# Minibinder design against an Aspergillus cyanovirin-N domain protein

The binder covered a surface formed by several target strands, the loops and helical turns around them, and a hydrophobic helix near the N-terminus. The target was a cyanovirin-N domain-containing protein from Aspergillus. All complexes were modeled, so the structures and binding outcomes are predictions rather than measurements.

Target sequence: MPSLKSLILLVIPAAVAEMQIGTTTEFRECSVNPRPIFAQTCIGFNSTGSTNFTRGVGCRQYGNTLCNGNYTTSGYRSGCFENIRFLQSFGTTSGGLYCFAS

Starting design: DLKRALREALRRNRRNKRELRREYREAQRAAREAERSGRAEEYRRYREDDPPGGYRSKHGGPMSPEMVAAMIRDLRRERRMIILLLILLAL

In silico complex, binder last:
């Protein structure tokens, strides 16, 4: 049987990891070559790509990949969204997302 | 080092919760303004059609007070877990 100290060591890495909220890709189809994305992390993307959320999220949307300066906010349900949707207020070809799980 | 990682997570949690509380107050103000101006029914329908996420919107939707409250509750749960783990590491 693992000791209490051993159980604590198994839990700690999971507790410090940002929650995965989905995937993003450079392609319009969300299933093609996806990479994971995480809550409370700046997610850089380009307008030609797509993002699949595996749960509801509230996001800040930026016109730059650094998540700096001005942003808009939107909520999204689980599902696949074209990245161009995140840039409607900015008109740029790339942007950033900073999301919270809801 | 795990202790350092937990402290960084706690600082990020505190910062994000502070910002979300501001967003919550702004969302509440928008809801009250809609009620005062006689647009409460339009605002309520909007919230029901777009709970968490942009369900009825092609661009995503504005964040309702309920949605922001859910995000804050998740951060409170995260904070409790981080603090508990820091206490256990001190033992």
């Amino acid at each position: 049987m693992p000791s209490l100290k051993s159980l604590i060591l198994l839990v700690i890495p999971a507790a410090v990891a940002e929650m995965q909220i989905g995937t993003t890709t450079e392609f319009r189809e969300c299933s093609v070559n996806p990479r994971p994305i995480f809550a409370q992390t700046c997610i850089g993307f380009n307008s030609t790509g797509s993002t699949n959320f595996t749960r509801g999220v509230g996001c800040r949307q930026y016109g730059n990949t650094l998540c700096n300066g001005n942003y808009t906010t939107s909520g999204y349900r689980s599902g696949c969204f074209e990245n161009i949707r995140f840039l409607q207020s900015f008109g740029t070809t790339s942007g950033g997302l900073y999301c919270f799980a809801s | 080092d795990l202790k350092r990682a937990l402290r960084e997570a706690l600082r990020r949690n505190r910062r994000n919760k502070r910002e979300l509380r501001r967003e919550y107050r702004e969302a509440q103000r928008a809801a009250r303004e809609a009620e005062r101006s006689g647009r409460a029914e339009e605002y309520r329908r909007y919230r029901e059609d777009d709970p968490p996420g942009g369900y009825r919107s092609k661009h995503g939707g504005p964040m309702s007070p309920e949605m922001v409250a859910a995000m804050i509750r998740d951060l409170r749960r995260e904070r409790r877990m981080i603090i508990l783990l820091l206490i256990l590491l001190a033992l």

Each trial mutated the baseline, meaning the best design so far, and was compared with it. The 91-residue starting design was the first baseline. All mutations refer to the binder.

## Trial 1: M71S/L88I

M71S/L88I sharply lowered predicted affinity. In binder helix 3, Met71 had rested against target Gly58, Phe100 and Ser102, and Leu88 against target Ile8. The variant could not be placed reliably. Serine's shorter reach may have left a gap, though the branched isoleucine could also have contributed.

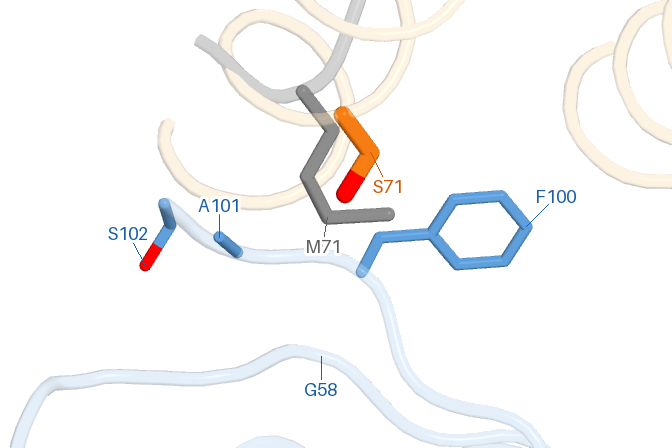
M71S beside target Gly58, Phe100 and Ser102, with the old side chain gray, the new one orange and target residues blue. Dashes in these pictures mark polar contacts in a single prediction; the text counts only contacts that most of the models share.

## Trial 2: R12F/G54Y/H59N/L85N

With R12F/G54Y/H59N/L85N, predicted affinity fell steeply, and the binding mode became uncertain. Binder Arg12 had formed a salt bridge with target Glu18, and binder Leu85 a nonpolar contact with target Ile12. Neither replacement suited those roles, a plausible cause given how little the two loop positions had touched the target.

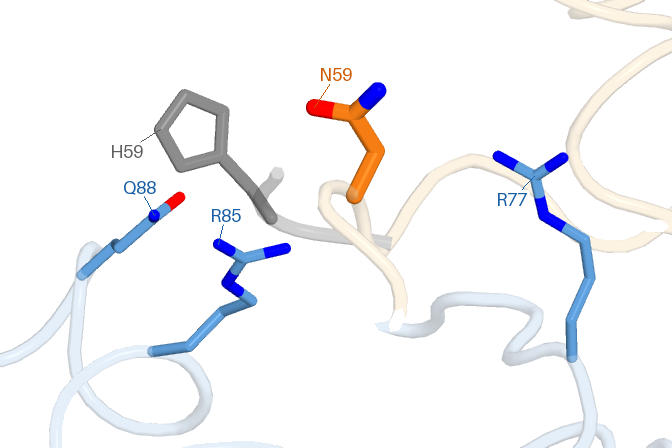
H59N near target Arg77, Arg85 and Gln88.

## Trial 3: G60N/E78Q

G60N/E78Q raised predicted affinity and became the baseline. Both original residues had only grazed the target. In a shifted pose, the binder's loop residue Asn60 hydrogen-bonded to target Ser74 and Tyr76, while Gln78 in helix 3 bonded to target Gln40. Amides can both donate and accept hydrogen bonds, and either substitution may have supplied the gain.

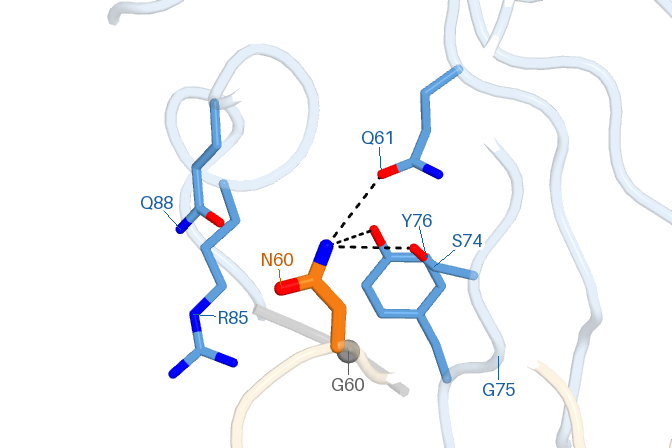
G60N with target Ser74, Gly75 and Tyr76.

## Trial 4: N16Y

Predicted affinity dropped far below the baseline with N16Y. Asn16, in binder helix 1, had hydrogen-bonded to target Gln40 and Tyr98 and lain against Phe100. No dependable complex emerged, suggesting that this version of the binder could not accommodate the larger ring.

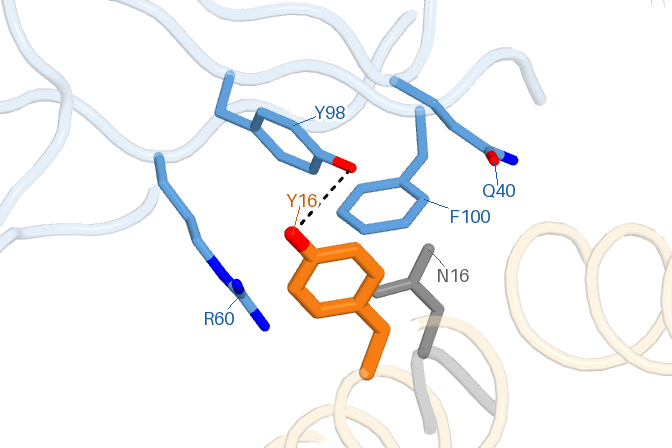
N16Y among target Gln40, Tyr98 and Phe100.

## Trial 5: G54S/A70W/D74V/Q78S

G54S/A70W/D74V/Q78S caused a large fall in predicted affinity and left the pose unresolved. Bulky tryptophan replaced an alanine touching target Ser102, and short serine replaced the glutamine bonded to target Gln40. Crowding or lost reach could explain the result. Binder Gly54 and Asp74 had made only marginal contacts.

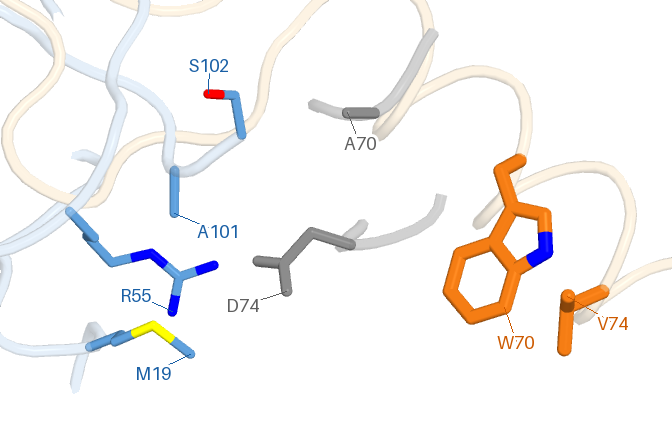
A70W/D74V near target Met19, Ala101 and Ser102, overlaid on the earlier pose.

## Trial 6: E19L/L20Y

For E19L/L20Y, predicted affinity was much lower. In binder helix 1, Glu19 had paired with target Arg60, and Leu20 had leaned on target Phe100. Losing the charge while enlarging its neighbor may have disrupted this patch, although the model was too uncertain to show how.

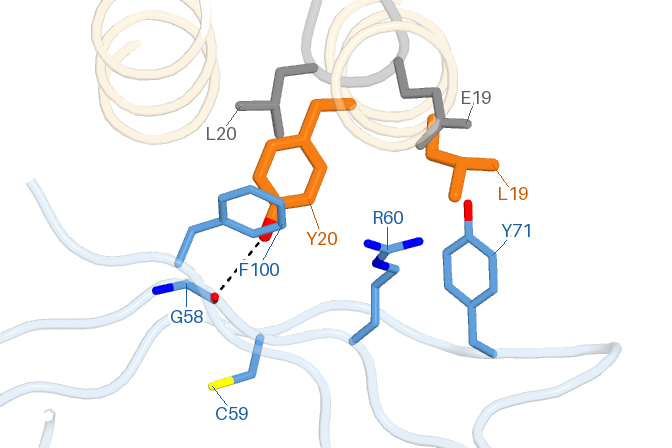
E19L/L20Y beside target Arg60 and Phe100.

## Trial 7: N16Q/L20Q/E23M/R56A

N16Q/L20Q/E23M/R56A reduced predicted affinity greatly, yielding no trustworthy pose. It lengthened the binder amide bonded to target Gln40 and Tyr98, made the leucine beside Phe100 polar, and removed an acid paired with Arg60. Any of these could have mattered, whereas binder Arg56 had merely brushed target Arg85.

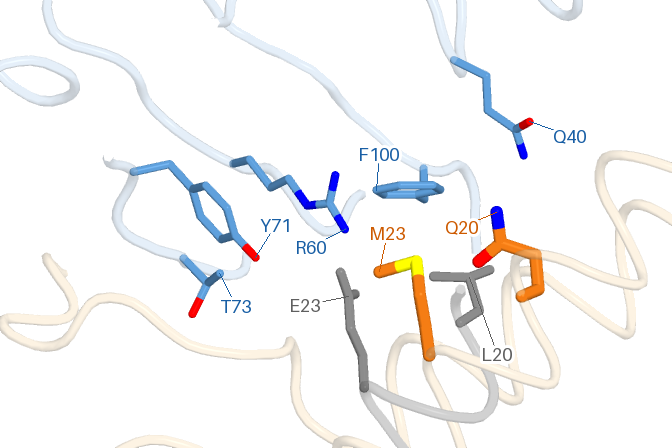
L20Q/E23M near target Arg60, Thr73 and Phe100.

## Trial 8: M71I/Q78G

Predicted affinity fell heavily with M71I/Q78G, and the binder's position was unclear. Isoleucine kept position 71 hydrophobic but may have lacked methionine's flexible reach toward target Gly58, Phe100 and Ser102. Glycine removed the side chain bonded to target Gln40 and may also have loosened helix 3.

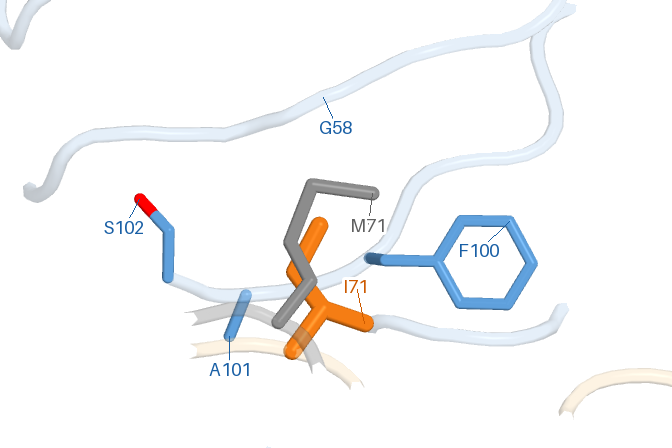
M71I facing target Gly58, Phe100 and Ser102.

## Trial 9: N60L

N60L left predicted affinity about the same and was not kept. Asparagine's hydrogen bonds to target Ser74 and Tyr76 gave way to a backbone bond with Gly75 and leucine contacts with Gly75 and Arg77. Elsewhere, binder Leu6 lost touch with target Val16. The loop apparently had more than one workable arrangement.

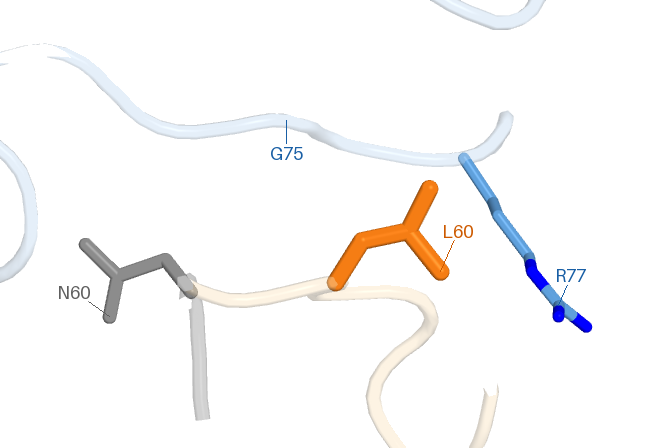
N60L by target Gly75 and Arg77, with the old binder overlaid on the new pose.

## Trial 10: E19I/A70L

Predicted affinity held steady with E19I/A70L, so the baseline stayed. Binder Ile19 lay against target Arg60 and Phe100, perhaps compensating for the lost salt bridge, while binder Arg22 came close to the like-charged Arg60. Binder Leu70 touched target Ser102, as alanine had.

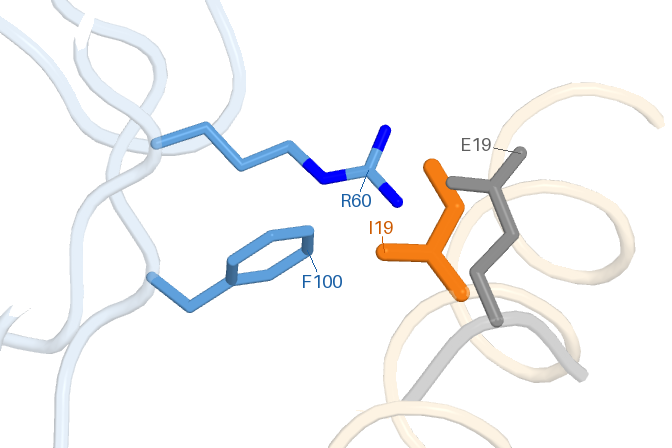
E19I against target Arg60 and Phe100.

## Trial 11: L6E

L6E alone sent predicted affinity sharply down, with no reliable placement. Leu6, in binder helix 1, had touched target Val16. Because that contact had disappeared harmlessly in trial 9, the likelier problem was introducing a charge into nonpolar surroundings.

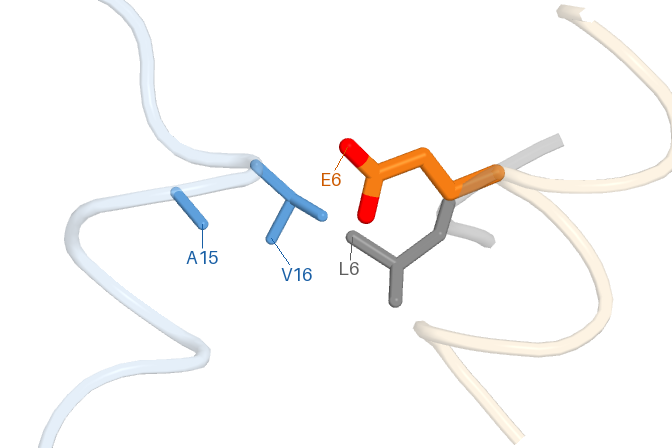
L6E near target Ala15 and Val16, overlaid on the earlier pose.

## Trial 12: L6V/L20P

A steep fall in predicted affinity followed L6V/L20P. The two leucines had met target Val16 and Phe100, respectively, and the variant's contacts could not be established. Valine has less reach, and proline interrupts helical hydrogen bonding, so distortion of binder helix 1 was a plausible cause.

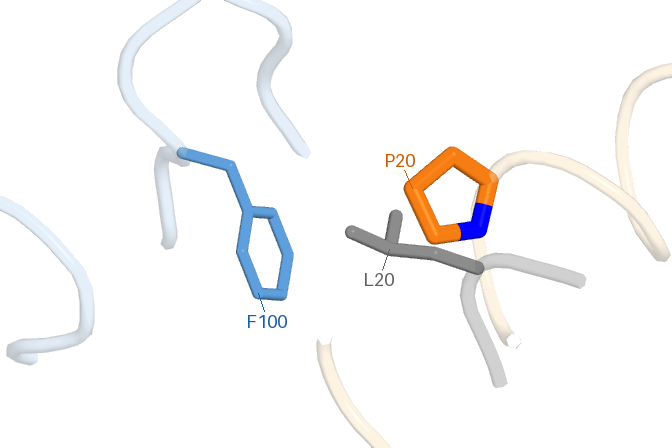
L20P beside target Phe100, overlaid on the earlier pose.

## Trial 13: N60D

N60D made no appreciable difference to predicted affinity and was set aside. The aspartate stayed against target Tyr76 and formed a salt bridge with target Arg85, but lost asparagine's hydrogen bonds to Ser74 and Tyr76. The exchange seemed roughly even.

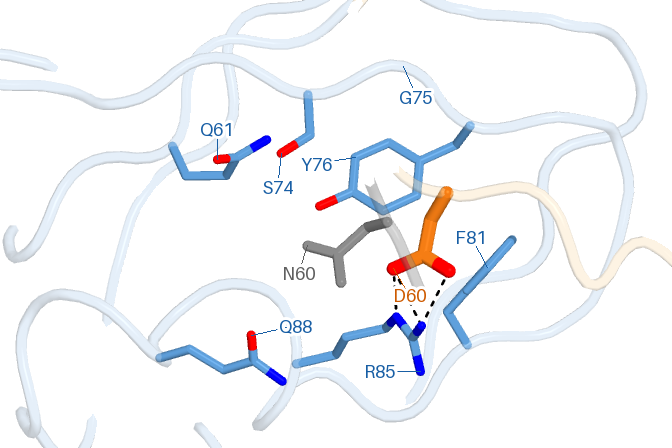
N60D among target Ser74, Tyr76 and Arg85.

## Trial 14: D74N

Predicted affinity rose with D74N, which became the baseline. Asp74 in binder helix 3 had only skimmed target Met19 and Ala101, whereas asparagine hydrogen-bonded to the backbone of target Ala101 and Ser102. A neutral amide able to donate hydrogen bonds probably suited this chain end better than an acid. The gain came despite binder Leu6 and Arg12 losing their contacts with target Val16 and Glu18.

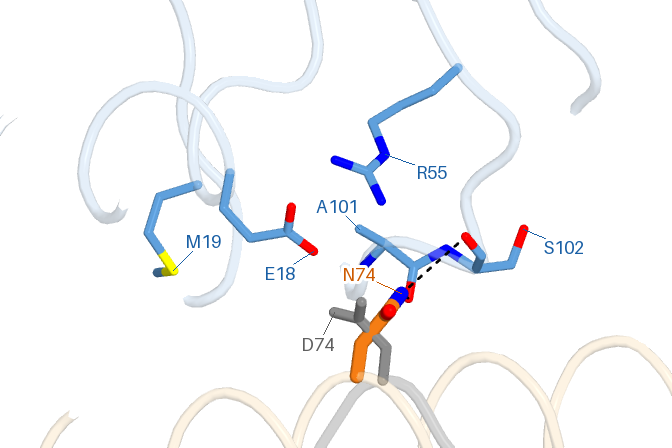
D74N with target Met19, Ala101 and Ser102.

## Trial 15: A70Q

With A70Q, predicted affinity was essentially unchanged, and alanine was retained. Glutamine touched the same target residue, Ser102, so its extra length apparently added little. Binder Asn16 also regained a hydrogen bond to target Tyr98, without evident benefit.

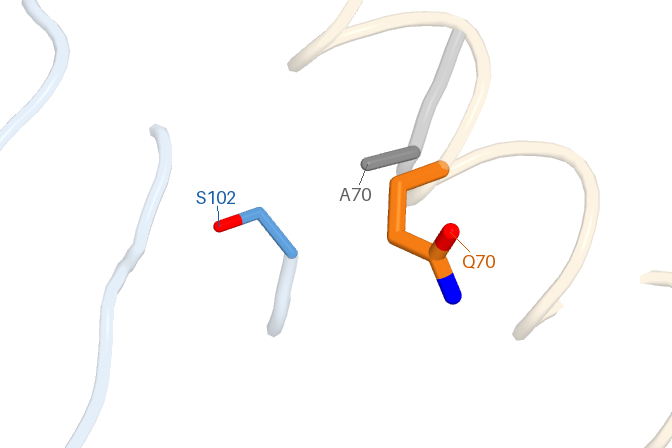
A70Q next to target Ser102.

## Trial 16: E19Q/E23L/N60T/M67Y

E19Q/E23L/N60T/M67Y lowered predicted affinity. Binder Met67 had rested on target Gly75; in a shifted pose, Tyr67 touched target Val57, Arg77 and Ser102 and bonded to the backbone of Val57 and Tyr76. Binder Gln19 replaced the salt bridge to target Arg60 with a hydrogen bond, while binder positions 23 and 60 remained peripheral.

Binder Leu89 lost contact with target Ile8, although Leu6, Arg12 and Asn16 recovered earlier interactions. These mixed changes did not clearly explain the fall.

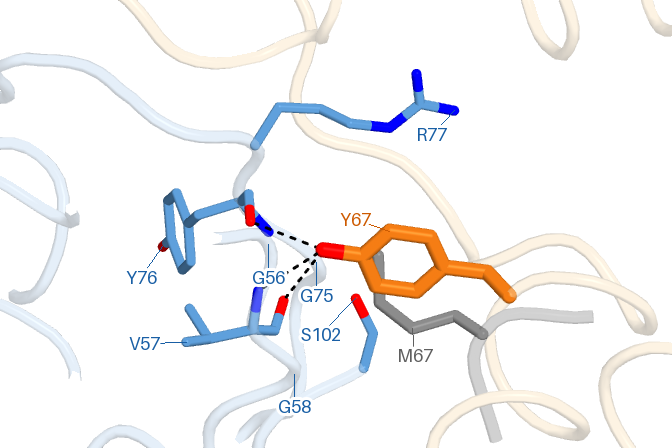
M67Y among target Val57, Gly75, Tyr76 and Arg77.

## Trial 17: N16Y/N60G/R76E/L88M

N16Y/N60G/R76E/L88M increased predicted affinity and was carried forward. Binder Asn16 had bonded to target Gln40 and touched Phe100; Tyr16 instead bonded to Tyr98 and lay against both Tyr98 and Phe100. Binder Met88 settled against target Leu4 and Ile8, which leucine had only grazed. Binder position 60 remained marginal, and position 76 made no lasting target contact.

Better aromatic and nonpolar packing may explain the rise, but no mutation could be credited individually. N16Y alone had sharply lowered predicted affinity in trial 4, so its effect seemed to depend on the surrounding sequence.

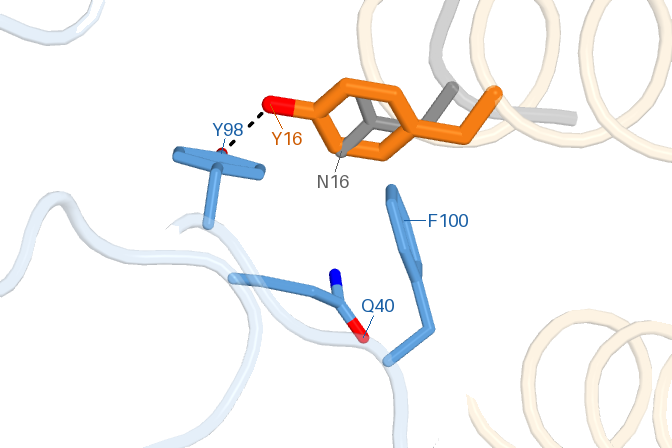
N16Y beside target Gln40, Tyr98 and Phe100.

## Final design and target preferences

The best design came from trial 17 and carried N16Y/D74N/R76E/E78Q/L88M relative to the start. Its predicted affinity was far higher than the starting design's, and its interface was modeled with confidence.

Final design: DLKRALREALRRNRRYKRELRREYREAQRAAREAERSGRAEEYRRYREDDPPGGYRSKHGGPMSPEMVAAMIRNLERQRRMIILLLIMLAL

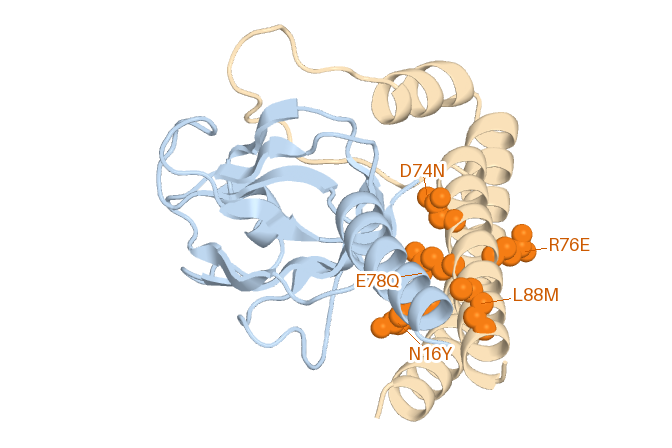
The final complex, with the target pale blue, the binder pale orange and side chains differing from the start as orange spheres.

The predictions favored nonpolar coverage of the target's strands. Binder Leu20 and Met71 met target Phe100, joined by Tyr16 in the final background, while Met63 and Met67 covered the stretch from target Thr73 to Gly75. Binder Gly61 added a backbone bond to target Gly75. The target's N-terminal helix suited hydrophobic partners, supplied by Met88 and Leu89.

Among polar contacts, the predictions favored neutral amides: binder Asn74 for the target's terminal backbone and, less certainly, Gln78 for target Gln40. Binder Glu19 paired with target Arg60, although isoleucine was tolerated there in one combination. Binder position 60 accepted varied chemistry, and position 70 accepted alanine, leucine or glutamine.

The predictions argued against an acid at binder position 6, and against tyrosine at 16 without supporting changes. Replacing Leu20 or Met71 also looked risky: every such variant lost much of its predicted affinity, though each carried other mutations too.